# Tuning an antibody Fv against the theta subunit of DNA polymerase III

The target was the DNA polymerase III theta subunit from Enterobacterales: MSFNISARPEEEREKINADLAASGVAYKERMNMPVVPVQVEEQQPEALWEYFRERLAMYRQEAMKLPRGNDPVYAKEEGK

The starting binder was an antibody Fv: VH: EVTLKESGPALVKPTQTLTLTCTFSGFSEDLSKIRFGWIRQPPGKALEWLANIRKKGEKLYNPSLKNRLTISKDTSKNQVVLTMTNMDPVDTATYYCARIYGHSAAVWGQGTMVTVSS VL: DIQMTQSPSSLSASVGDRVTITCLASEDIVYLDAWYQQKPGKAPKLLIYATSYLQSGVPSRFSGSGSGTDYTLTISSLQPEDFATYYCQQYRRHRTTFGGGTKVEIK

This is the structural model for those sequences.
């Protein structure tokens, strides 16, 4: 008889996108790739700027546990 | 291109309400799309944030000022208005308005000195 | 509220010196939103935003760095026109706060 239309996929999609953007900034920073965090934040919906900044803080903390882009572990993966 | 100018009384008596107006001019977007803030500086002291108003009219206030502050935009006049109730001699300061980009004050007005004295 | 502790409160340096000013936040602020320069009798001027990005028209001798709670403004070769007071600013959790300022005197 009726569809389940209770979801709000646009709002959820925007939060997922802001989260992925924050993750991407932290990754680029760890890998010494160019990124301007404030420009990425400003591309998000204004309502999600606080969310983006909180996620970036979390991803930066997690990134500190991982090898840097110039770490020898990445060089060891190159052919032999 | 955008300039900001504060206007209001130079002298206010204790307990009175201060009203400051920031008028902006120059090539500009719709006023509703511009973020503004107010900052003050007592003589010889550090900067103190007072209030911001965002694109959709969200208002952010310094909580230490105990709801003494009101910020508003008047798009028909290209103005941002700050009111501050129950003025006291400790509120003597230069008051600045600013255009906010991201979370920084990218463009400042020249400032207006407000003295609170009987 | 997040407190910003700026140090030193004042310093005196010679033309050509490297000058370093620090801002310590009471908690992780993700990035420092701004450094401002203020000359006597003038409005503040934005120098650096988002920790390390130079505002248009600011000389390249100014640079910013830092992460987490610790942030630094550096003037690589101090010039006479750099006599001013410098302020850091952060924004997080809907609060904007400034450091106490660092007065730089040329001597």
């Amino acid at each position: 008889m009726s569809f389940n239309i209770s979801a709000r996929p646009e709002e959820e999609r925007e939060k997922i996108n802001a989260d992925l953007a924050a993750s991407g900034v932290a990754y680029k920073e760890r890998m010494n790739m160019p990124v301007v965090p404030v420009q990425v934040e400003e591309q998000q919906p204004e309502a999600l700027w606080e969310y983006f900044r909180e996620r970036l803080a979390m991803y930066r903390q997690e990134a500190m546990k991982l090898p840097r882009g110039n770490d020898p572990v990445y060089a060891k993966e190159e052919g032999k | 291109e955008v300039t900001l100018k504060e206007s209001g009384p130079a002298l206010v008596k204790p307990t009175q309400t201060l009203t400051l107006t920031c008028t902006f001019s120059g090539f500009s977007e719709d006023l509703s799309k511009i973020r503004f803030g107010w900052i003050r500086q007592p003589p010889g002291k550090a900067l103190e944030w007072l209030a911001n108003i965002r694109k959709k009219g969200e208002k952010l206030y310094n909580p230490s000022l105990k709801n003494r502050l009101t910020i508003s935009k008047d798009t028909s006049k290209n103005q941002v208005v700050l009111t501050m109730t129950n003025m006291d001699p400790v509120d003597t300061a230069t008051y600045y308005c600013a255009r906010i980009y991201g979370h920084s004050a990218a463009v400042w007005g020249q400032g207006t000195m407000v003295t609170v004295s009987s | 509220d997040i407190q910003m502790t700026q140090s030193p409160s004042s310093l005196s340096a010679s033309v050509g010196d490297r000058v370093t000013i620090t801002c310590l936040a009471s908690e992780d602020i993700v990035y420092l939103d701004a450094w401002y320069q203020q000359k006597p009798g003038k409005a503040p001027k934005l120098l650096i935003y988002a920790t390390s990005y130079l505002q248009s028209g600011v000389p390249s001798r100014f640079s910013g760095s830092g992460s987490g709670t610790d942030y630094t403004l550096t003037i690589s070769s101090l010039q006479p026109e750099d006599f001013a007071t410098y302020y850091c600013q952060q924004y997080r959790r809907h609060r904007t706060t400034f450091g106490g300022g660092t007065k730089v005197e040329i001597k």

Numbering runs sequentially along each chain, without an antibody scheme, and binder residues are marked heavy or light. Every structure and outcome here was computed by a predictive model, and binding was never measured.

The site was largely helical. The light chain covered a hydrophobic stretch formed by target Val36, Pro37 and Val38, while the heavy chain faced target Trp49 and acidic residues including Glu42 and Glu46. Both chains reached target Glu41, Glu50 and Arg53. Each design was built from the current lead and compared with it, beginning with the starting Fv.

## The loops facing the target's glutamates

Design 1 combined heavy Lys55Gln, Glu58Asp and Ile100Thr with light Tyr91Asp. Heavy Lys55 had rested against target Glu46, and light Tyr91 had hydrogen-bonded to target Glu50 and, through its backbone, Arg53. The other two had no lasting contact.

Predicted affinity was essentially unchanged, and the starting Fv remained the current lead. Heavy Gln55 made a backbone hydrogen bond to target Glu46, while light Asp91 only grazed its former partners. Light Arg92 gained a salt bridge to target Glu50, so gains and losses may have cancelled.

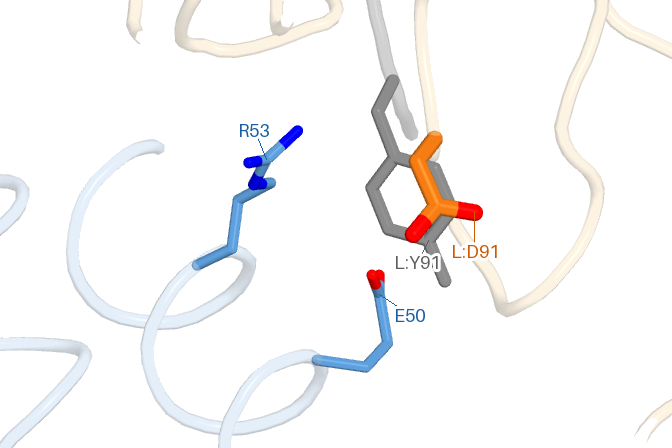
Light Tyr91Asp is shown beside target Glu50 and Arg53, with the old side chain gray, the new one orange and the target's residues blue. Throughout, dashed lines are the polar contacts of just the one model drawn; only those that persist from model to model count as bonds in the text.

Design 2 made one replacement in CDR-H3, heavy Gly102Lys. The glycine backbone had hydrogen-bonded to target Glu42.

Predicted affinity rose, and this became the current lead. The lysine kept that bond and also lay against target Val38 and Glu42. Its long hydrocarbon stem probably covered surface that glycine could not, while its positive tip suited the acidic surroundings.

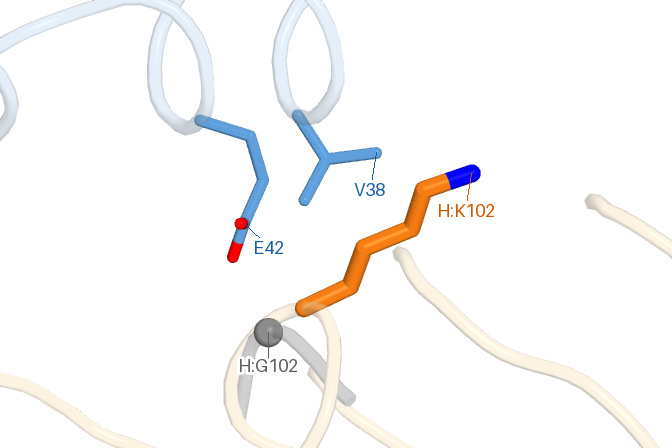
Heavy Gly102Lys is shown with target Val38 and Glu42.

## CDR-L1 and the surroundings of target Glu46

Design 3 introduced light Leu32Ala in CDR-L1, where the leucine had made no consistent contact with the target.

The calculation strongly disfavored it, and it was dropped. The variant could not be placed reliably on the target, leaving no contacts to interpret. The leucine may have supported the loop between light Tyr31 and Asp33, both of which engaged the target.

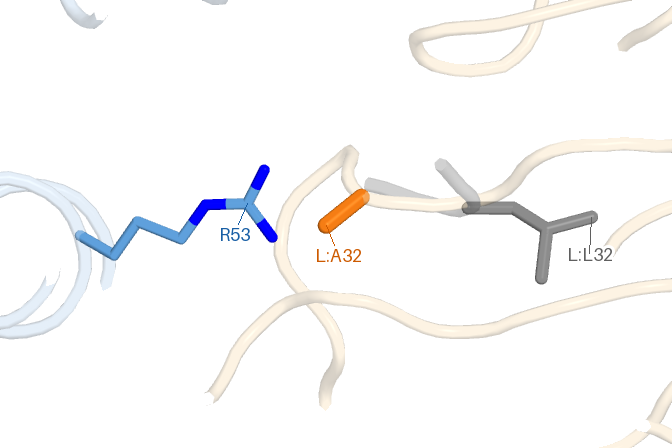
Light Leu32Ala is overlaid on the earlier design's pose, near target Arg53.

Design 4 carried heavy Arg35Tyr and Arg54Phe with light Arg93Tyr. These arginines had formed salt bridges with target Glu42, Glu50 and Glu54, respectively. Both heavy residues had also touched target Trp49, and heavy Arg54 had bonded to the backbone of target Glu46.

The result was a large predicted loss, so the current lead stood. Heavy Tyr35 hydrogen-bonded to target Glu46, which heavy Phe54 scarcely reached, and the light Tyr93 backbone bonded to target Glu50. Removing three positive charges opposite an acidic surface was a plausible cause, although no single replacement could be blamed.

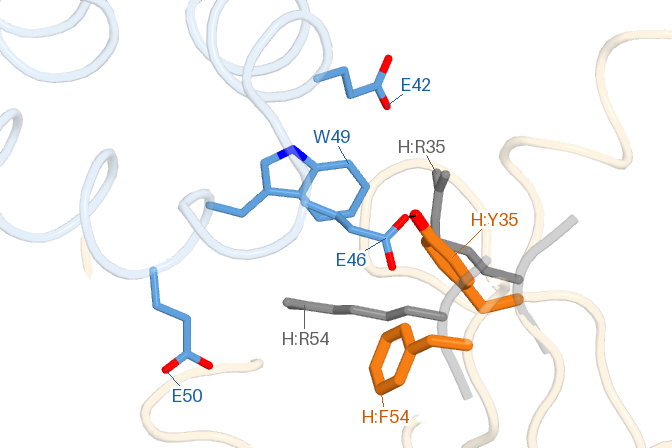
Heavy Arg35Tyr and Arg54Phe are shown with target Glu42, Glu46, Trp49 and Glu50.

Design 5 joined heavy Asp30Asn and Lys55Ser to light His94Asn and Thr96Ile. Heavy Lys55 had leaned on target Glu46 and bonded to it through the backbone, and light His94 had touched target Glu50. The remaining two had no regular partner on the target.

It outperformed the current lead in silico, and all four replacements were carried forward. Heavy Ser55 bonded to target Glu46 through both backbone and side chain, light Asn94 only brushed target Glu50, and the other two stayed out of contact. A small hydroxyl is a good partner for a carboxylate and may have helped, but its contribution was not isolated.

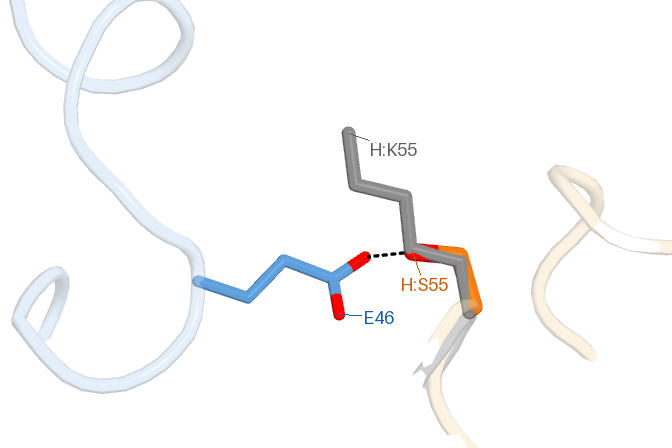
Heavy Lys55Ser is shown with target Glu46.

Design 6 tested heavy Arg35His alone. In the current lead, this CDR-H1 arginine lay against target Trp49.

Predicted affinity fell, and arginine was retained. Histidine still touched target Trp49 and hydrogen-bonded to Glu46, but heavy Ser55 lost its backbone bond to that glutamate. A shorter, mostly neutral side chain probably could not match arginine's reach and charge.

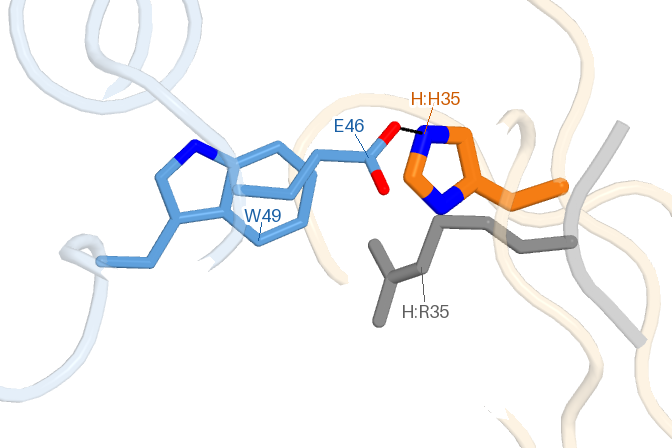
Heavy Arg35His is shown with target Glu46 and Trp49.

Design 7 combined heavy Arg35Tyr and Arg54Val with light Tyr91Glu and Arg92Tyr. The heavy arginines had contacted target Trp49, with heavy Arg54 also holding target Glu46. Both light residues had contacted target Arg53, and light Arg92 had paired with target Glu50.

Predicted affinity was far lower, and nothing was kept. No dependable binding geometry emerged. Losing three arginines while adding a glutamate may have made the binder a poor electrostatic match for the site.

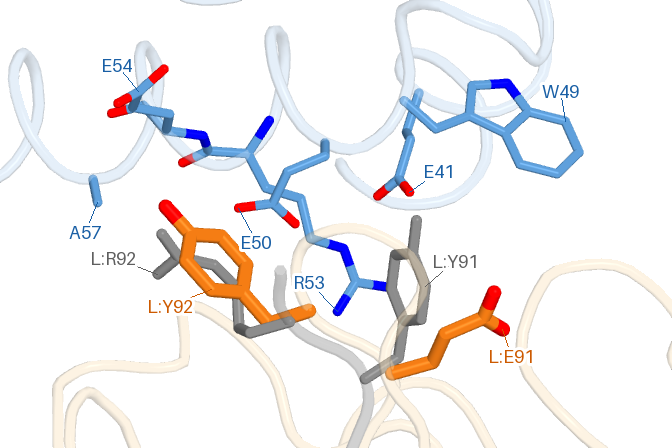
Light Arg92Tyr and Tyr91Glu are overlaid on the earlier design's pose, with target Glu41, Trp49, Glu50, Arg53, Glu54 and Ala57.

## The rim of the interface

Design 8 made the replacement heavy Glu58Leu in CDR-H2, where the glutamate had just skimmed target Ala47.

It underperformed in silico and was set aside. The leucine found no lasting contact, while heavy Arg35 gained a salt bridge to target Glu42. These changes did not explain the predicted loss.

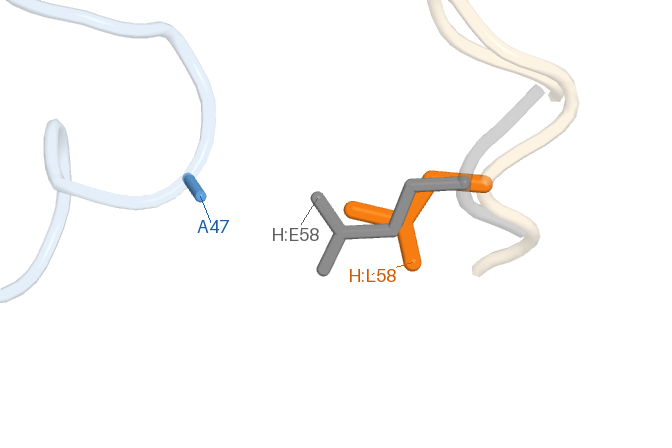
Heavy Glu58Leu is shown with target Ala47.

Design 9 paired heavy Leu31Thr in CDR-H1 with light Ser52Lys in CDR-L2. Neither original residue had consistently touched the target.

The calculation favored the pair, which entered the current lead. Neither new residue made a stable contact, so the interface offered no direct explanation. Loop shape or longer-range attraction to the acidic site might have contributed.

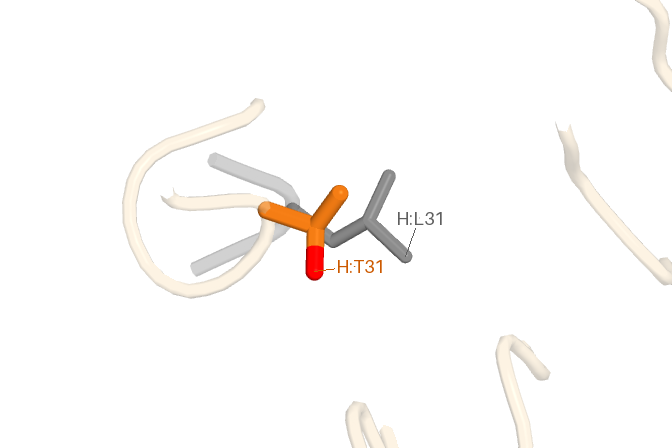
Heavy Leu31Thr is shown, with no target residue close enough to draw.

## The light chain around target Arg53

Design 10 combined heavy Ile100Thr with light Asp33Leu. The isoleucine had no persistent contact, whereas the CDR-L1 aspartate had formed a salt bridge with target Arg53.

Predicted affinity fell sharply, and both were discarded. Neither new residue engaged the target, and light Val30 and Tyr31 no longer lay against target Arg53. The missing charge partner was the likelier cause, since heavy Ile100Thr had also appeared in design 1 with no net change.

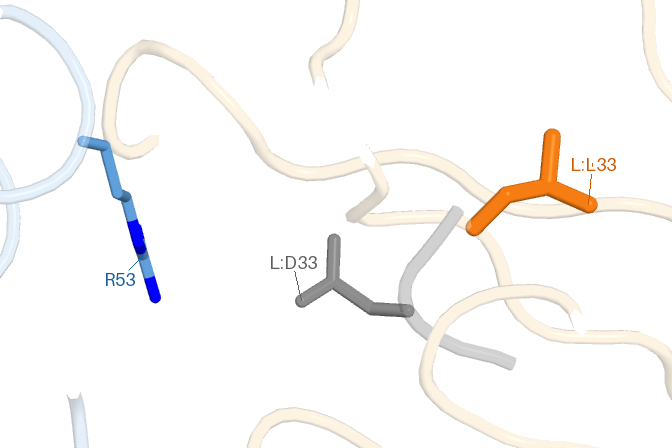
Light Asp33Leu is shown with target Arg53.

Design 11 applied light Leu32Ala to the updated current lead, in which the leucine still had no regular target contact.

This gave a predicted loss, and leucine stayed. The alanine hardly reached target Arg53, which lost its salt bridge to light Asp33 and its packing with light Val30 and Tyr31. Together with design 3, this suggested that the leucine positioned its neighbors for binding.

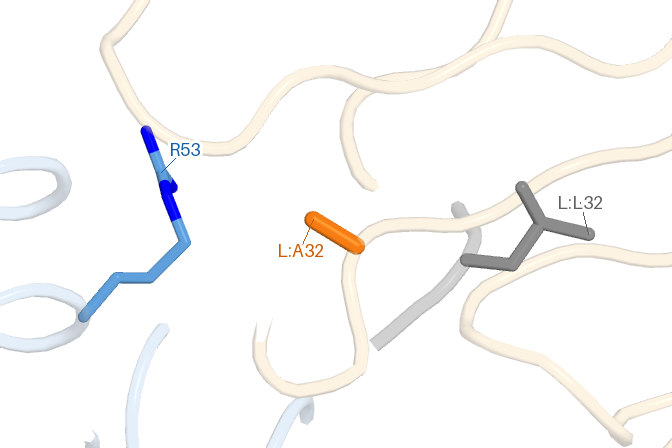
Light Leu32Ala is shown with target Arg53.

Design 12 brought together heavy Tyr101Ser, light Tyr91Asp and light Arg92Met. Heavy Tyr101 had grazed target Glu42, and the light Tyr91 backbone had bonded to target Arg53. Light Arg92 had paired with target Glu50 while lying against Arg53.

Predicted affinity was higher, making this the current lead. Heavy Ser101 remained marginal, light Asp91 kept the backbone bond, and light Met92 rested on target Arg53. Heavy Lys102 gained a salt bridge to target Glu42, and heavy His103 a hydrogen bond to target Arg53. A less positive CDR-L3 may have accommodated that arginine better, though the credit belonged to the set.

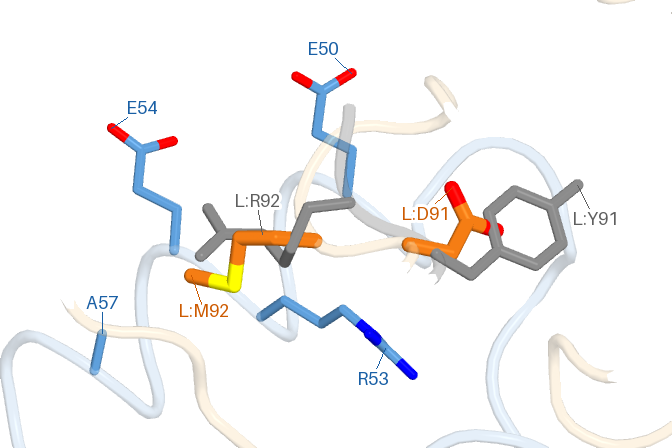
Light Arg92Met and Tyr91Asp are shown with target Glu50, Arg53, Glu54 and Ala57.

Design 13 carried heavy Lys56Asn with light Asp33Tyr and Tyr53Trp. Heavy Lys56 had brushed target Glu46, light Asp33 had paired with target Arg53, and light Tyr53 had covered target Val36.

It underperformed by a wide margin in silico and was not adopted. Heavy Asn56 made a backbone bond to target Glu46, and light Trp53 stayed on target Val36. Light Tyr33 hydrogen-bonded to target Glu41 and Arg53, but the latter lost its salt bridge and sat near the like-charged heavy Arg54. New hydrogen bonds apparently did not make up for the charge pair, although the other replacements may have mattered.

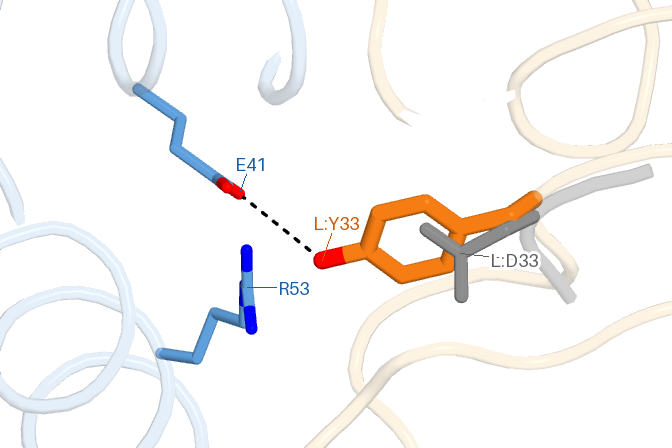
Light Asp33Tyr is shown with target Glu41 and Arg53.

Design 14 combined heavy Arg35Asn with light Tyr31Gln and Asp91Arg. Heavy Arg35 had paired with target Glu46 and touched Trp49. Light Tyr31 had spanned target Pro37, Val38 and Arg53 while hydrogen-bonding to Glu41, and the light Asp91 backbone had bonded to target Arg53.

A large predicted loss left the current lead in place. Heavy Asn35 fell almost out of contact, and light Gln31 retained only target Arg53. Light Arg91 formed salt bridges with target Glu41 and Glu50 but put positive charge beside Arg53. Lost packing and repulsion probably outweighed the new pairings.

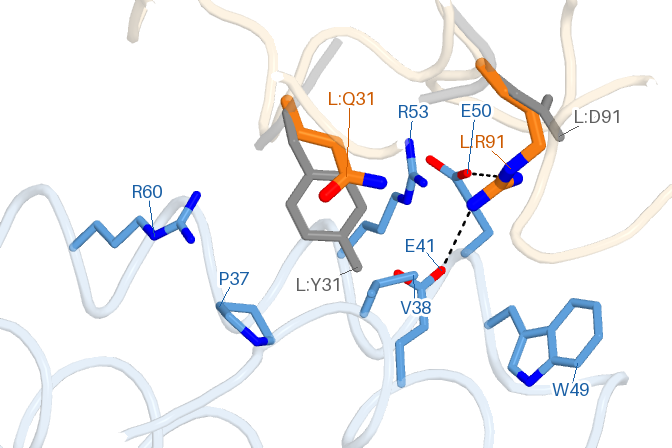
Light Tyr31Gln and Asp91Arg are shown with target Pro37, Val38, Glu41, Trp49, Glu50, Arg53 and Arg60.

Design 15 paired heavy Arg35Met with light Tyr31Arg, replacing the arginine at target Glu46 and Trp49 and the tyrosine over target Pro37 and Val38.

The calculation heavily disfavored the pair, and neither was kept. Heavy Met35 touched target Trp49 but could form no salt bridge. Light Arg31 paired with target Glu41, yet left the hydrophobic patch and crowded the positive target Arg53. Either replacement could have been costly, for reasons resembling those in design 14.

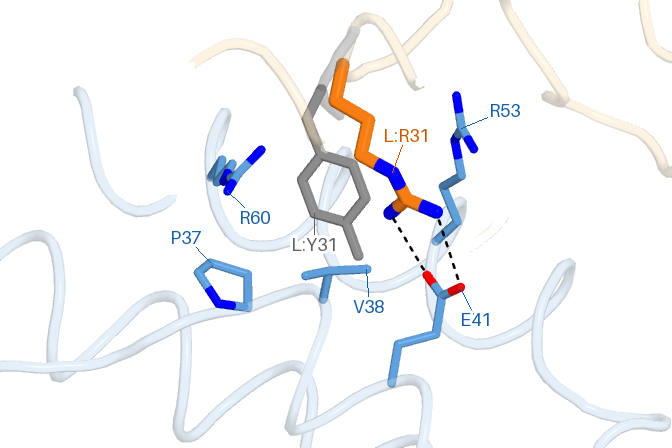
Light Tyr31Arg is shown with target Pro37, Val38, Glu41, Arg53 and Arg60.

Design 16 introduced heavy Ile34Val with light Asp33Leu and Asp91Gly. The isoleucine had no lasting contact, while the aspartates had held target Arg53 by a salt bridge and a backbone bond, respectively.

Predicted affinity was much lower, and the current lead was retained. None of the new residues engaged the target steadily, and heavy His103 and light Val30 lost their packing against target Arg53. As in designs 10 and 13, removing negative charge near that arginine was the likely problem.

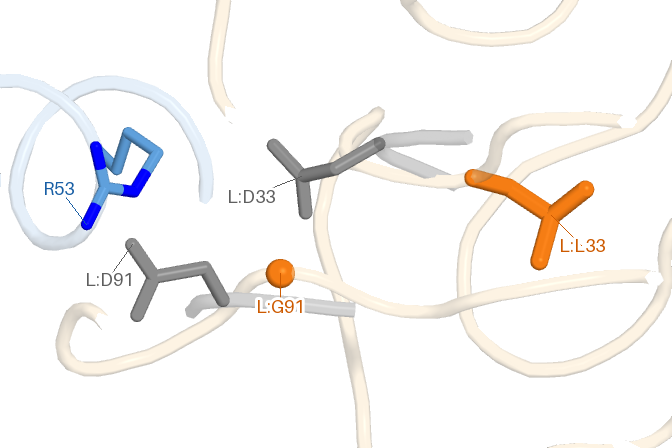
Light Asp91Gly and Asp33Leu are shown with target Arg53.

## The whole interface

Design 12 was the best overall, with predicted affinity far higher than at the start. It carried heavy Asp30Asn, Leu31Thr, Lys55Ser, Tyr101Ser and Gly102Lys, with light Ser52Lys, Tyr91Asp, Arg92Met, His94Asn and Thr96Ile.

Its sequence was: VH: EVTLKESGPALVKPTQTLTLTCTFSGFSENTSKIRFGWIRQPPGKALEWLANIRSKGEKLYNPSLKNRLTISKDTSKNQVVLTMTNMDPVDTATYYCARISKHSAAVWGQGTMVTVSS VL: DIQMTQSPSSLSASVGDRVTITCLASEDIVYLDAWYQQKPGKAPKLLIYATKYLQSGVPSRFSGSGSGTDYTLTISSLQPEDFATYYCQQDMRNRITFGGGTKVEIK

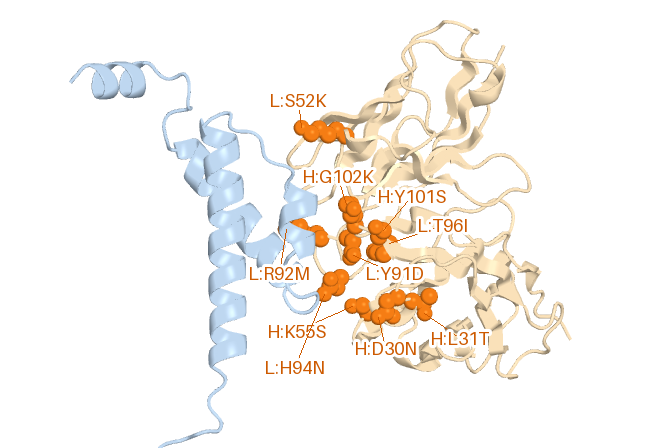
The final complex is shown with the target pale blue, the binder pale orange and the side chains that differ from the start as orange spheres.

The predictions favored a binder that matched charge locally. On the target's acidic face, that meant long basic side chains: heavy Arg35 and Arg54 at target Glu46 and Trp49, and heavy Lys102 at target Val38 and Glu42. Heavy Ser55 added a small hydrogen-bond donor for target Glu46.

Around target Arg53, the favored arrangement was acidic or neutral, with light Asp33 supplying the salt bridge, light Asp91 and heavy His103 hydrogen bonds, and light Val30 and Met92 nonpolar packing. The aromatic light Tyr31 covered target Pro37 and Val38, probably braced by light Leu32.

Among these positions, single replacements supported only heavy Arg35, heavy Lys102 and light Leu32; the rest were inferred from combinations or modelled contacts. The predictions argued against replacing heavy Arg35, shrinking light Leu32, removing the charge of light Asp33 or the ring of light Tyr31, and adding positive charge beside target Arg53.